# Editing a nanobody against a Bacteroidota HPt domain

A glutamine sits on one helix of the target, just ahead of two consecutive phenylalanines, placing a polar amide beside oily aromatic rings. The target is an HPt domain-containing protein from Bacteroidota, and the binder is a nanobody. Every structure and binding effect described here is computed, and none is measured.

Target sequence: MDIKWNTSLLDLKNLIGISRGDPDQILKYLEQFQKLIPPRLAQLQQGLGKKDREMIRKIVHQMSPQLQFFGIEGIGTTITRLEFEYETLPMEELEDLVKHLIINLESALLEIVRIIRTYFK

Starting nanobody: EVQLVESGGGLVQPGGSLRLSCTASGMISGINSMGWYRQAPGNQRELAATIFSDGTAYYADSVKGRFTISRDKNTVYLQMNSLKPEDTAVYYCHLRALGPDLLAEDYWGQGTQVTVSS

Modelled complex:
Amino acid sequence: MDIKWNTSLLDLKNLIGISRGDPDQILKYLEQFQKLIPPRLAQLQQGLGKKDREMIRKIVHQMSPQLQFFGIEGIGTTITRLEFEYETLPMEELEDLVKHLIINLESALLEIVRIIRTYFK
Amino acid sequence: EVQLVESGGGLVQPGGSLRLSCTASGMISGINSMGWYRQAPGNQRELAATIFSDGTAYYADSVKGRFTISRDKNTVYLQMNSLKPEDTAVYYCHLRALGPDLLAEDYWGQGTQVTVSS
């Protein structure tokens, strides 16, 4: 199923594949993203504020399969570095990676709202 | 119902090479990464190498420059060159995927023995 949702932030190929093109299943996954990610954003903000490397790594580890599945563009290297280099990165660089992740997740959530409104309402 | 089938382990002399492979089968919702962990006797299991679905690879410092990970669809390979006695371990294939409820699921192979000895 080719869905042209005019999005540069999300590559939904994986989501569509696993849903086998079923619109109801696609919508269910999009709604699960809206439910699961905001608490993780709040935790990332806390980890950033506390400069807590272990907390940040744990949150990123838990999210990585979800983020990869939703095809969020531009964060693959950021996720990998936060997950596996968190102990050795200079704190300033670690913080920049977390901020980059947060900004992209916030943008992806807005894009998902637009997709749901446009194609499923 | 996900199954990981490993092959390629064995006995090799120091300086030698081995190539491990692992094929994932079953109902796999979306592979995030595939890789190899290893466990020497008396030690904890540790990451050797992993490759993400976007092609990004990560290596433990102890194997950088000697091991190369690659992936073709549902099969992951570990090319191990310049093997040292310290590389002796059981090597476990690992797959991380997204489950039906969007939670991460980790799958492990049964392990393949790599022994580097004179």

That glutamine is the target's Q68. Numbering runs sequentially along each chain and follows no antibody scheme. The nanobody's variable loops are CDR1, CDR2 and CDR3. Each variant is made from, and compared with, the best design so far, called the baseline.

## L to Q at position 98

The starting nanobody has no reliable pose on the target, so the partners of L98 in CDR3 are unknown. When glutamine is introduced, the predicted complex is weaker, and the edit is dropped. A polar amide has replaced a hydrophobic side chain, but this variant cannot be placed either, so contacts offer no explanation.

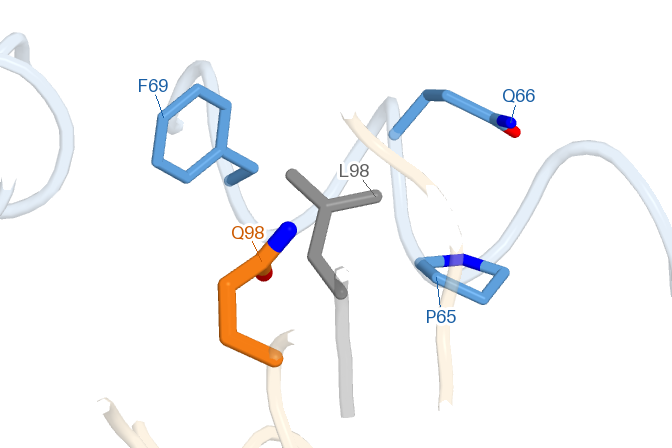
L to Q at position 98, with the old side chain in gray, the new one in orange and target residues P65, Q66 and F69 in blue. Here and below, any dashes link polar atoms that lie close in one sampled model; the text goes by what most predictions agree on, which may be fewer bonds.

## D to P at position 101

D101, also in CDR3, has no assignable partners. For the proline variant, predicted affinity falls relative to the baseline. Proline removes a charge and restricts the backbone, though without a trustworthy pose we cannot tell which matters.

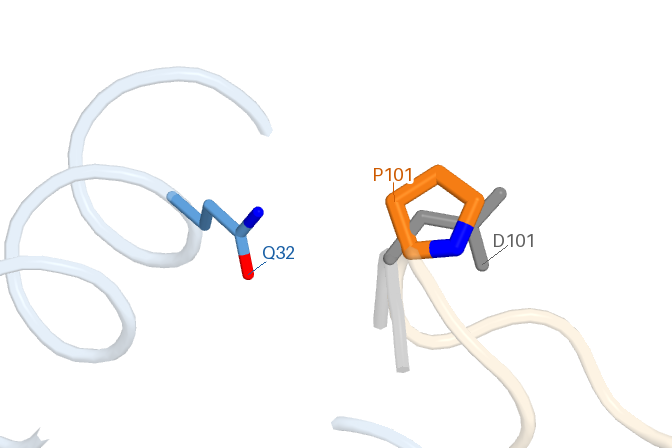
D to P at position 101, shown with target residue Q32.

## D to T at position 101

The same aspartate now becomes a small, uncharged threonine. The calculations indicate that this edit is roughly neutral toward complex formation, and D101 stays. The pose remains uncertain. Since threonine also removes the charge, proline's cost may have come from its effect on the backbone.

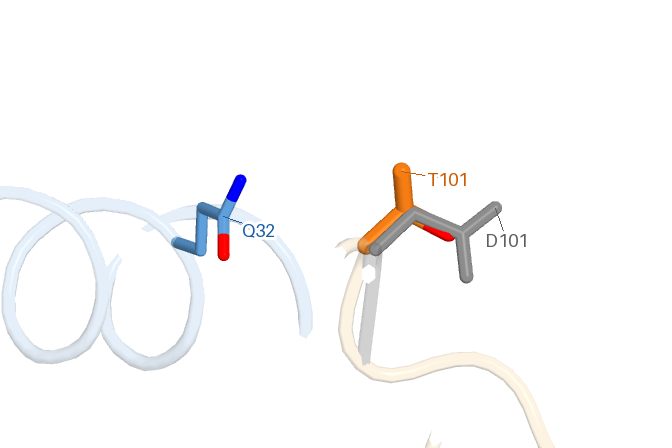
D to T at position 101, shown with target residue Q32.

## A to K at position 104

This edit replaces a CDR3 methyl group of unknown surroundings with a long, positively charged side chain. In predicted binding, the advantage goes to the baseline. The variant has no dependable pose to show whether size or charge is responsible.

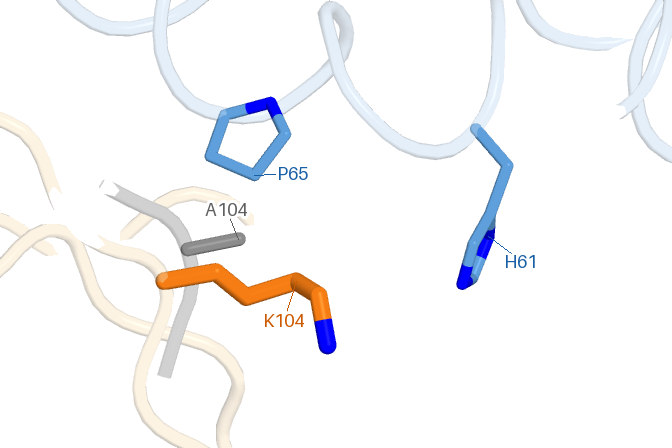
A to K at position 104, shown with target residues H61 and P65.

## Y to R at position 58

In CDR2, aromatic Y58, whose contacts are likewise undefined, becomes arginine. According to the prediction, this variant binds worse than the baseline, so tyrosine stays. Neither design is placed well enough to reveal why.

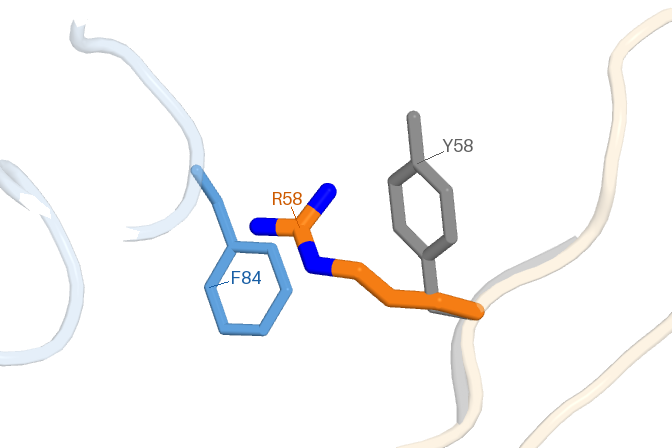
Y to R at position 58, with the old binder laid onto the new pose and target residue F84 drawn.

## F to R at position 52

F52 is another CDR2 aromatic without known partners, and it too becomes arginine. This variant looks like a large improvement in predicted binding, and it becomes the baseline.

The nanobody now has a credible pose, in which R52 hydrogen-bonds to the target's S64. Arginine has a long reach and a tip that donates hydrogen bonds, which phenylalanine cannot do. That probably helps locate CDR2 against a polar part of the helix.

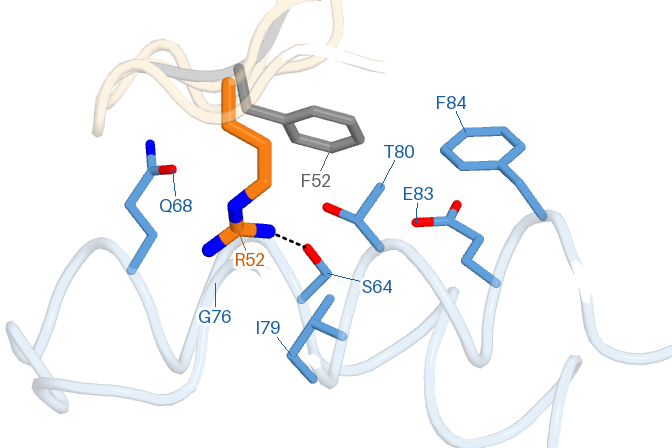
F to R at position 52, shown with target residues S64, Q68, G76, I79, T80, E83 and F84.

## S to F at position 29

S29 in CDR1 only grazes the target's I18. With phenylalanine introduced, the modelled complex is tighter, and the edit is carried forward.

The ring rests against the target's I18, Y29 and F69, plausibly covering a hydrophobic patch that serine leaves exposed. Its neighbors adjust too. Binder residues I31 and N32 lose their hydrogen bonds to target Q68, N32 gains one to the backbone of target S64, and the binder's S53 settles against Q68.

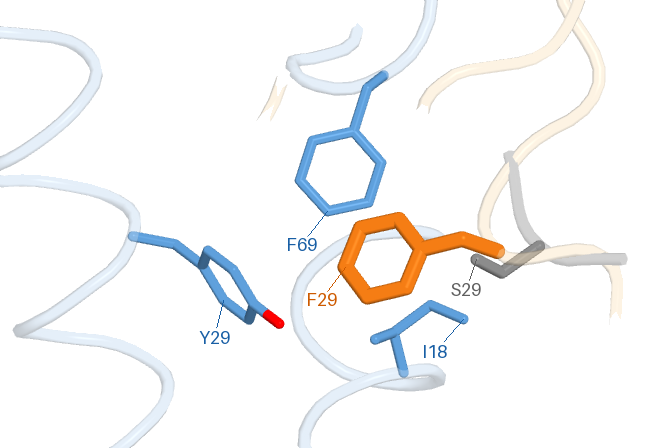
S to F at position 29, shown with target residues I18, Y29 and F69.

## Y to I at position 58, R to E at position 96 and A to P at position 104

In the baseline, Y58 lies against the target's T80, F84 and E85. R96 in CDR3 hydrogen-bonds to the side chain and backbone of target H61 and leans on H61 and P65, while A104 just brushes P65. For the combined variant, predicted affinity falls sharply, and none of the edits is kept.

The pose becomes unreliable again. Reversing the charge at position 96 and removing the ring at position 58 are both reasonable suspects, but this variant cannot divide the blame.

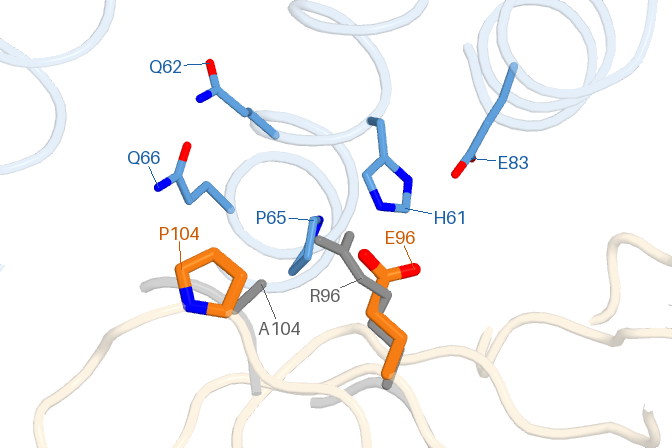
R to E at position 96 and A to P at position 104, with the variant laid onto the earlier design's pose and target residues H61, Q62, P65, Q66 and E83 drawn.

## I to V at position 31, Y to W at position 58 and A to P at position 104

I31 in CDR1 makes only glancing contact with target Q68, as A104 does with target P65. Y58 covers the target's T80, F84 and E85. The calculations find these edits about neutral together, so the baseline stands.

V31 still only skims Q68. W58 lies on T80 and F84 and hydrogen-bonds to E85, and P104 sits against the target's Q62 and P65. New contacts need not mean better predicted binding: each edit may matter little, or gains and losses may cancel.

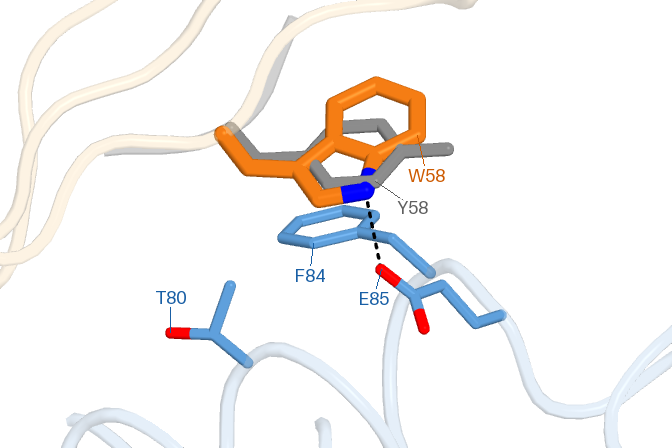
Y to W at position 58, shown with target residues T80, F84 and E85.

## I to V at position 31, L to V at position 98 and A to P at position 104

The edits to the lightly engaged I31 and A104 return, now with a shortening of L98, which rests on the target's P65, Q66 and F69. In computed binding, the advantage goes to the variant, and all three edits enter the baseline.

V98 keeps leucine's partners, and P104 meets the target's Q62 and P65. V31 now nestles against target N14 and Q68, with its backbone hydrogen-bonded to N14. Elsewhere, the binder's S33 gains a hydrogen bond to Q68, its R52 settles onto target Q68 and G76, and its N32 lets go of target S64 and P65.

The more compact, less flexible residues may let the loops seat more closely. It is tempting to credit V98, but this variant also differs from the previous one at position 58, so no edit is isolated.

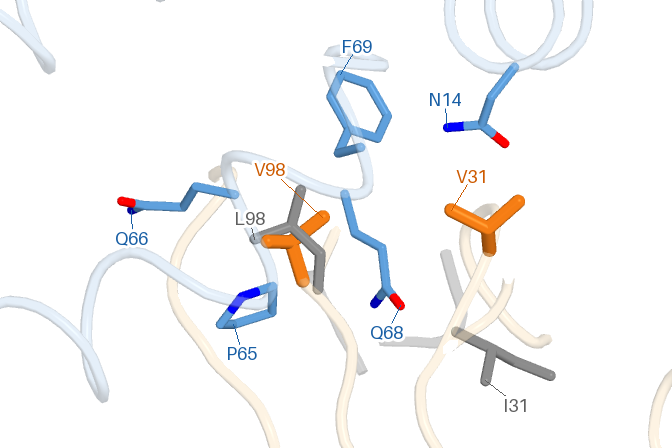
L to V at position 98 and I to V at position 31, shown with target residues N14, P65, Q66, Q68 and F69.

## R to P at position 52

R52 hydrogen-bonds to the target's S64 and lies along Q68, G76 and I79. The proline variant is predicted to bind worse than the baseline, and arginine stays.

P52 scarcely reaches Q68. The binder's T56 also leaves G76, and Y58 trades its hydrogen bond to the backbone of target F84 for one to E85. Like the original phenylalanine, proline lacks arginine's long, hydrogen-bonding side chain, which probably explains the loss.

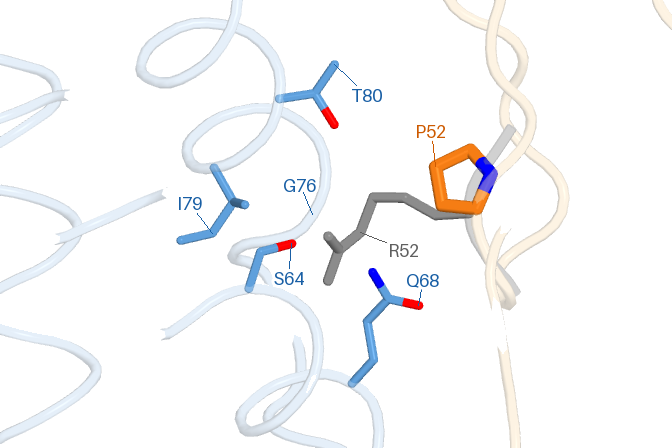
R to P at position 52, shown with target residues S64, Q68, G76, I79 and T80.

## R to T at position 96

R96 hydrogen-bonds to the side chain and backbone of target H61 and rests on H61 and P65. In the model, the threonine variant looks like a step backward, and it is set aside.

T96 makes no lasting contact, presumably because it is too short. The effect also reaches CDR1, where V31 loses the target's N14 and Q68, while N32 picks up target S64, P65 and Q68.

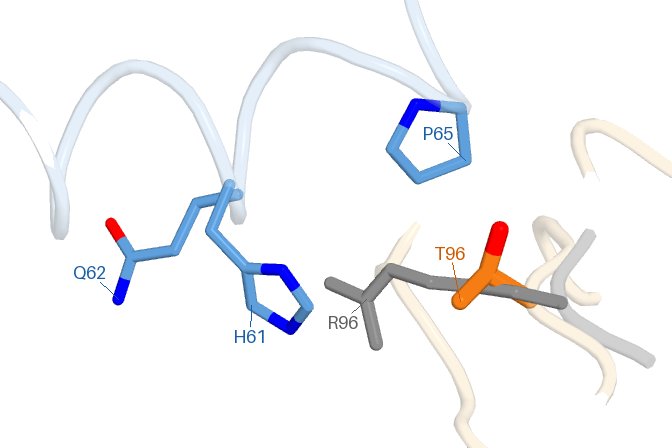
R to T at position 96, shown with target residues H61, Q62 and P65.

## R to H at position 52, T to R at position 56 and Y to I at position 58

These edits all fall in CDR2. R52 spans the target's S64, Q68, G76 and I79, T56 touches G76, and Y58 covers target T80, F84 and E85. When the three are introduced, the predicted complex is far weaker, and the baseline stays.

H52 only brushes Q68, T80 and F84. I58 keeps T80 and F84 but loses E85 and the hydrogen bond to F84's backbone. R56 adds hydrogen bonds to T80 and the backbone of G76, and the binder's P104 gains target Q66, yet CDR1 loses hydrogen bonds to target N14 and Q68. The losses apparently outweigh the gains, though no single edit can be blamed.

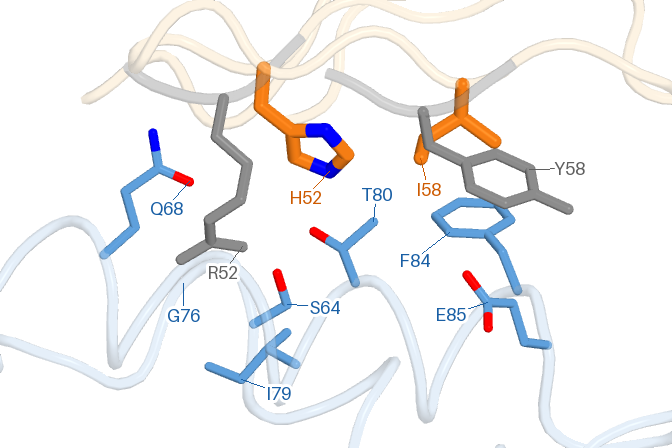
R to H at position 52 and Y to I at position 58, shown with target residues S64, Q68, G76, I79, T80, F84 and E85.

## S to D at position 33

S33 in CDR1 hydrogen-bonds to the target's Q68. For the aspartate variant, expected affinity falls, and serine is retained. D33 also hydrogen-bonds to Q68, so the contacts do not explain the result. One possibility is the cost of stripping water from a charged group that has only a neutral partner.

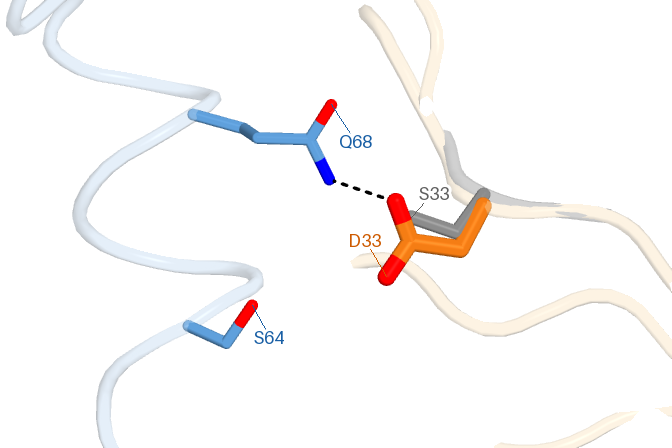
S to D at position 33, shown with target residues S64 and Q68.

## Y to R at position 58, on the current baseline

This edit returns with Y58 lying on the target's T80, F84 and E85 and hydrogen-bonding to the F84 backbone. The calculations indicate that arginine strongly disfavors complex formation, so it is dropped.

R58 touches the same residues and even forms a salt bridge with E85. However, the backbone hydrogen bond is gone, and the binder's V31 releases target N14 and Q68. A salt bridge at a protein surface competes with water, and here it probably cannot replace the fit of an aromatic ring.

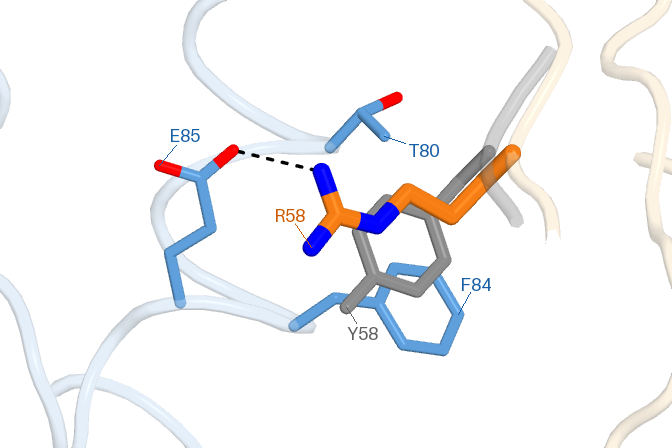
Y to R at position 58, shown with target residues T80, F84 and E85.

## F to S at position 29

F29, now resting on the target's I18 and F69, reverts to serine. In predicted binding, the baseline has the advantage and is kept.

S29 contacts I18 but not F69, and the binder's V31 again loses target N14 and Q68. New hydrogen bonds from binder N32 and R52 to target S64 and Q68, respectively, do not appear to compensate. Edits in both directions thus suggest that the ring suits this hydrophobic patch.

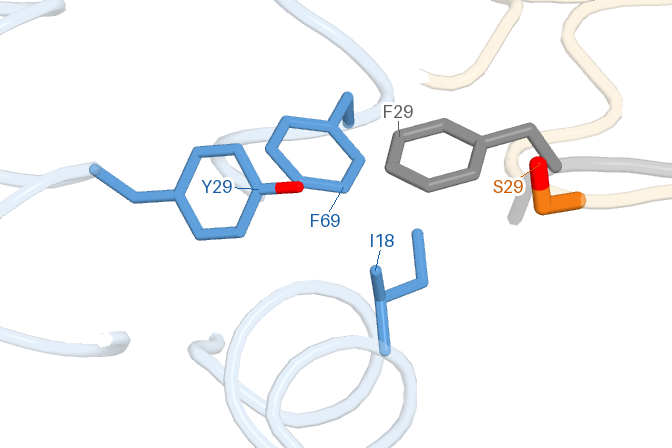
F to S at position 29, shown with target residues I18, Y29 and F69.

## S to G at position 53

S53 in CDR2 hydrogen-bonds to target Q68 through both its backbone and its hydroxyl. According to the prediction, the glycine variant binds about as well as the baseline, so serine stays. G53 preserves the backbone bond, which suggests that the hydroxyl adds little.

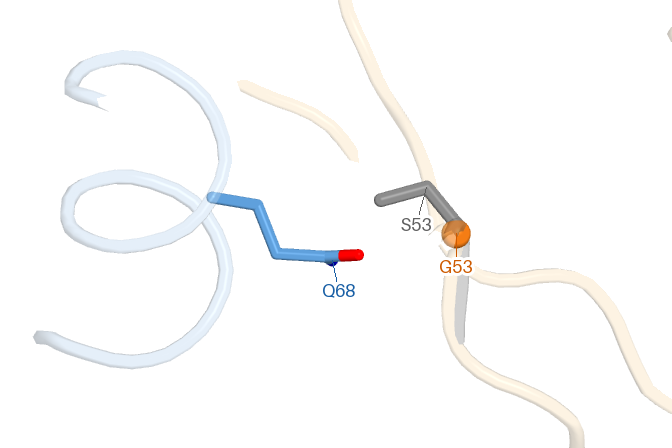
S to G at position 53, shown with target residue Q68.

## What this target wants from a binder

The best design carries F to R at position 52, S to F at position 29, I to V at position 31, L to V at position 98 and A to P at position 104. It is predicted to bind far better than the start, with a confidently modelled interface.

Final nanobody: EVQLVESGGGLVQPGGSLRLSCTASGMIFGVNSMGWYRQAPGNQRELAATIRSDGTAYYADSVKGRFTISRDKNTVYLQMNSLKPEDTAVYYCHLRAVGPDLLPEDYWGQGTQVTVSS

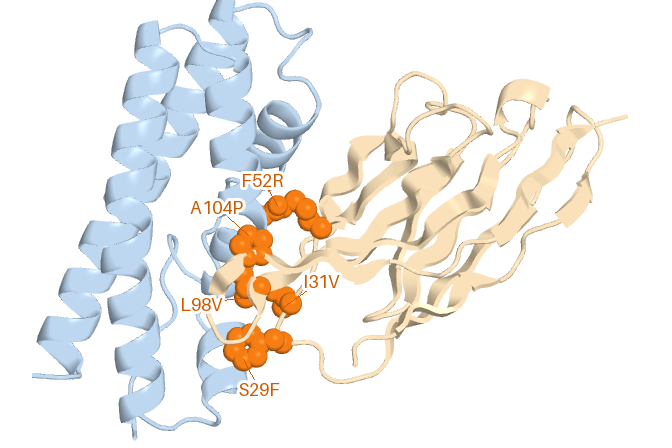
The whole final complex, with the target in pale blue, the binder in pale orange and the side chains that differ from the start as orange spheres.

The predictions favor long hydrogen-bond donors at binder positions 52 and 96, where arginines reach the target's S64 and H61. Around target Q68, they favor a small, neutral partner at position 33, while the backbone seems sufficient at position 53.

They also favor aromatic rings at position 29, against target I18 and F69, and at position 58, against target T80 and F84. Tyrosine serves at 58, and tryptophan may be tolerated, though it appears only alongside other edits. The compact V31, V98 and P104 are favored as a set. The binder's L102 lies among target Y29, Q32, L36, F69 and F70, and its framework residues L47 and T50 meet target F84, but no variant tests them.

The predictions argue against shortening either arginine, removing either ring, or placing a negative charge at position 33. A new salt bridge or hydrogen bond is best weighed against what the rest of the modelled interface gives up.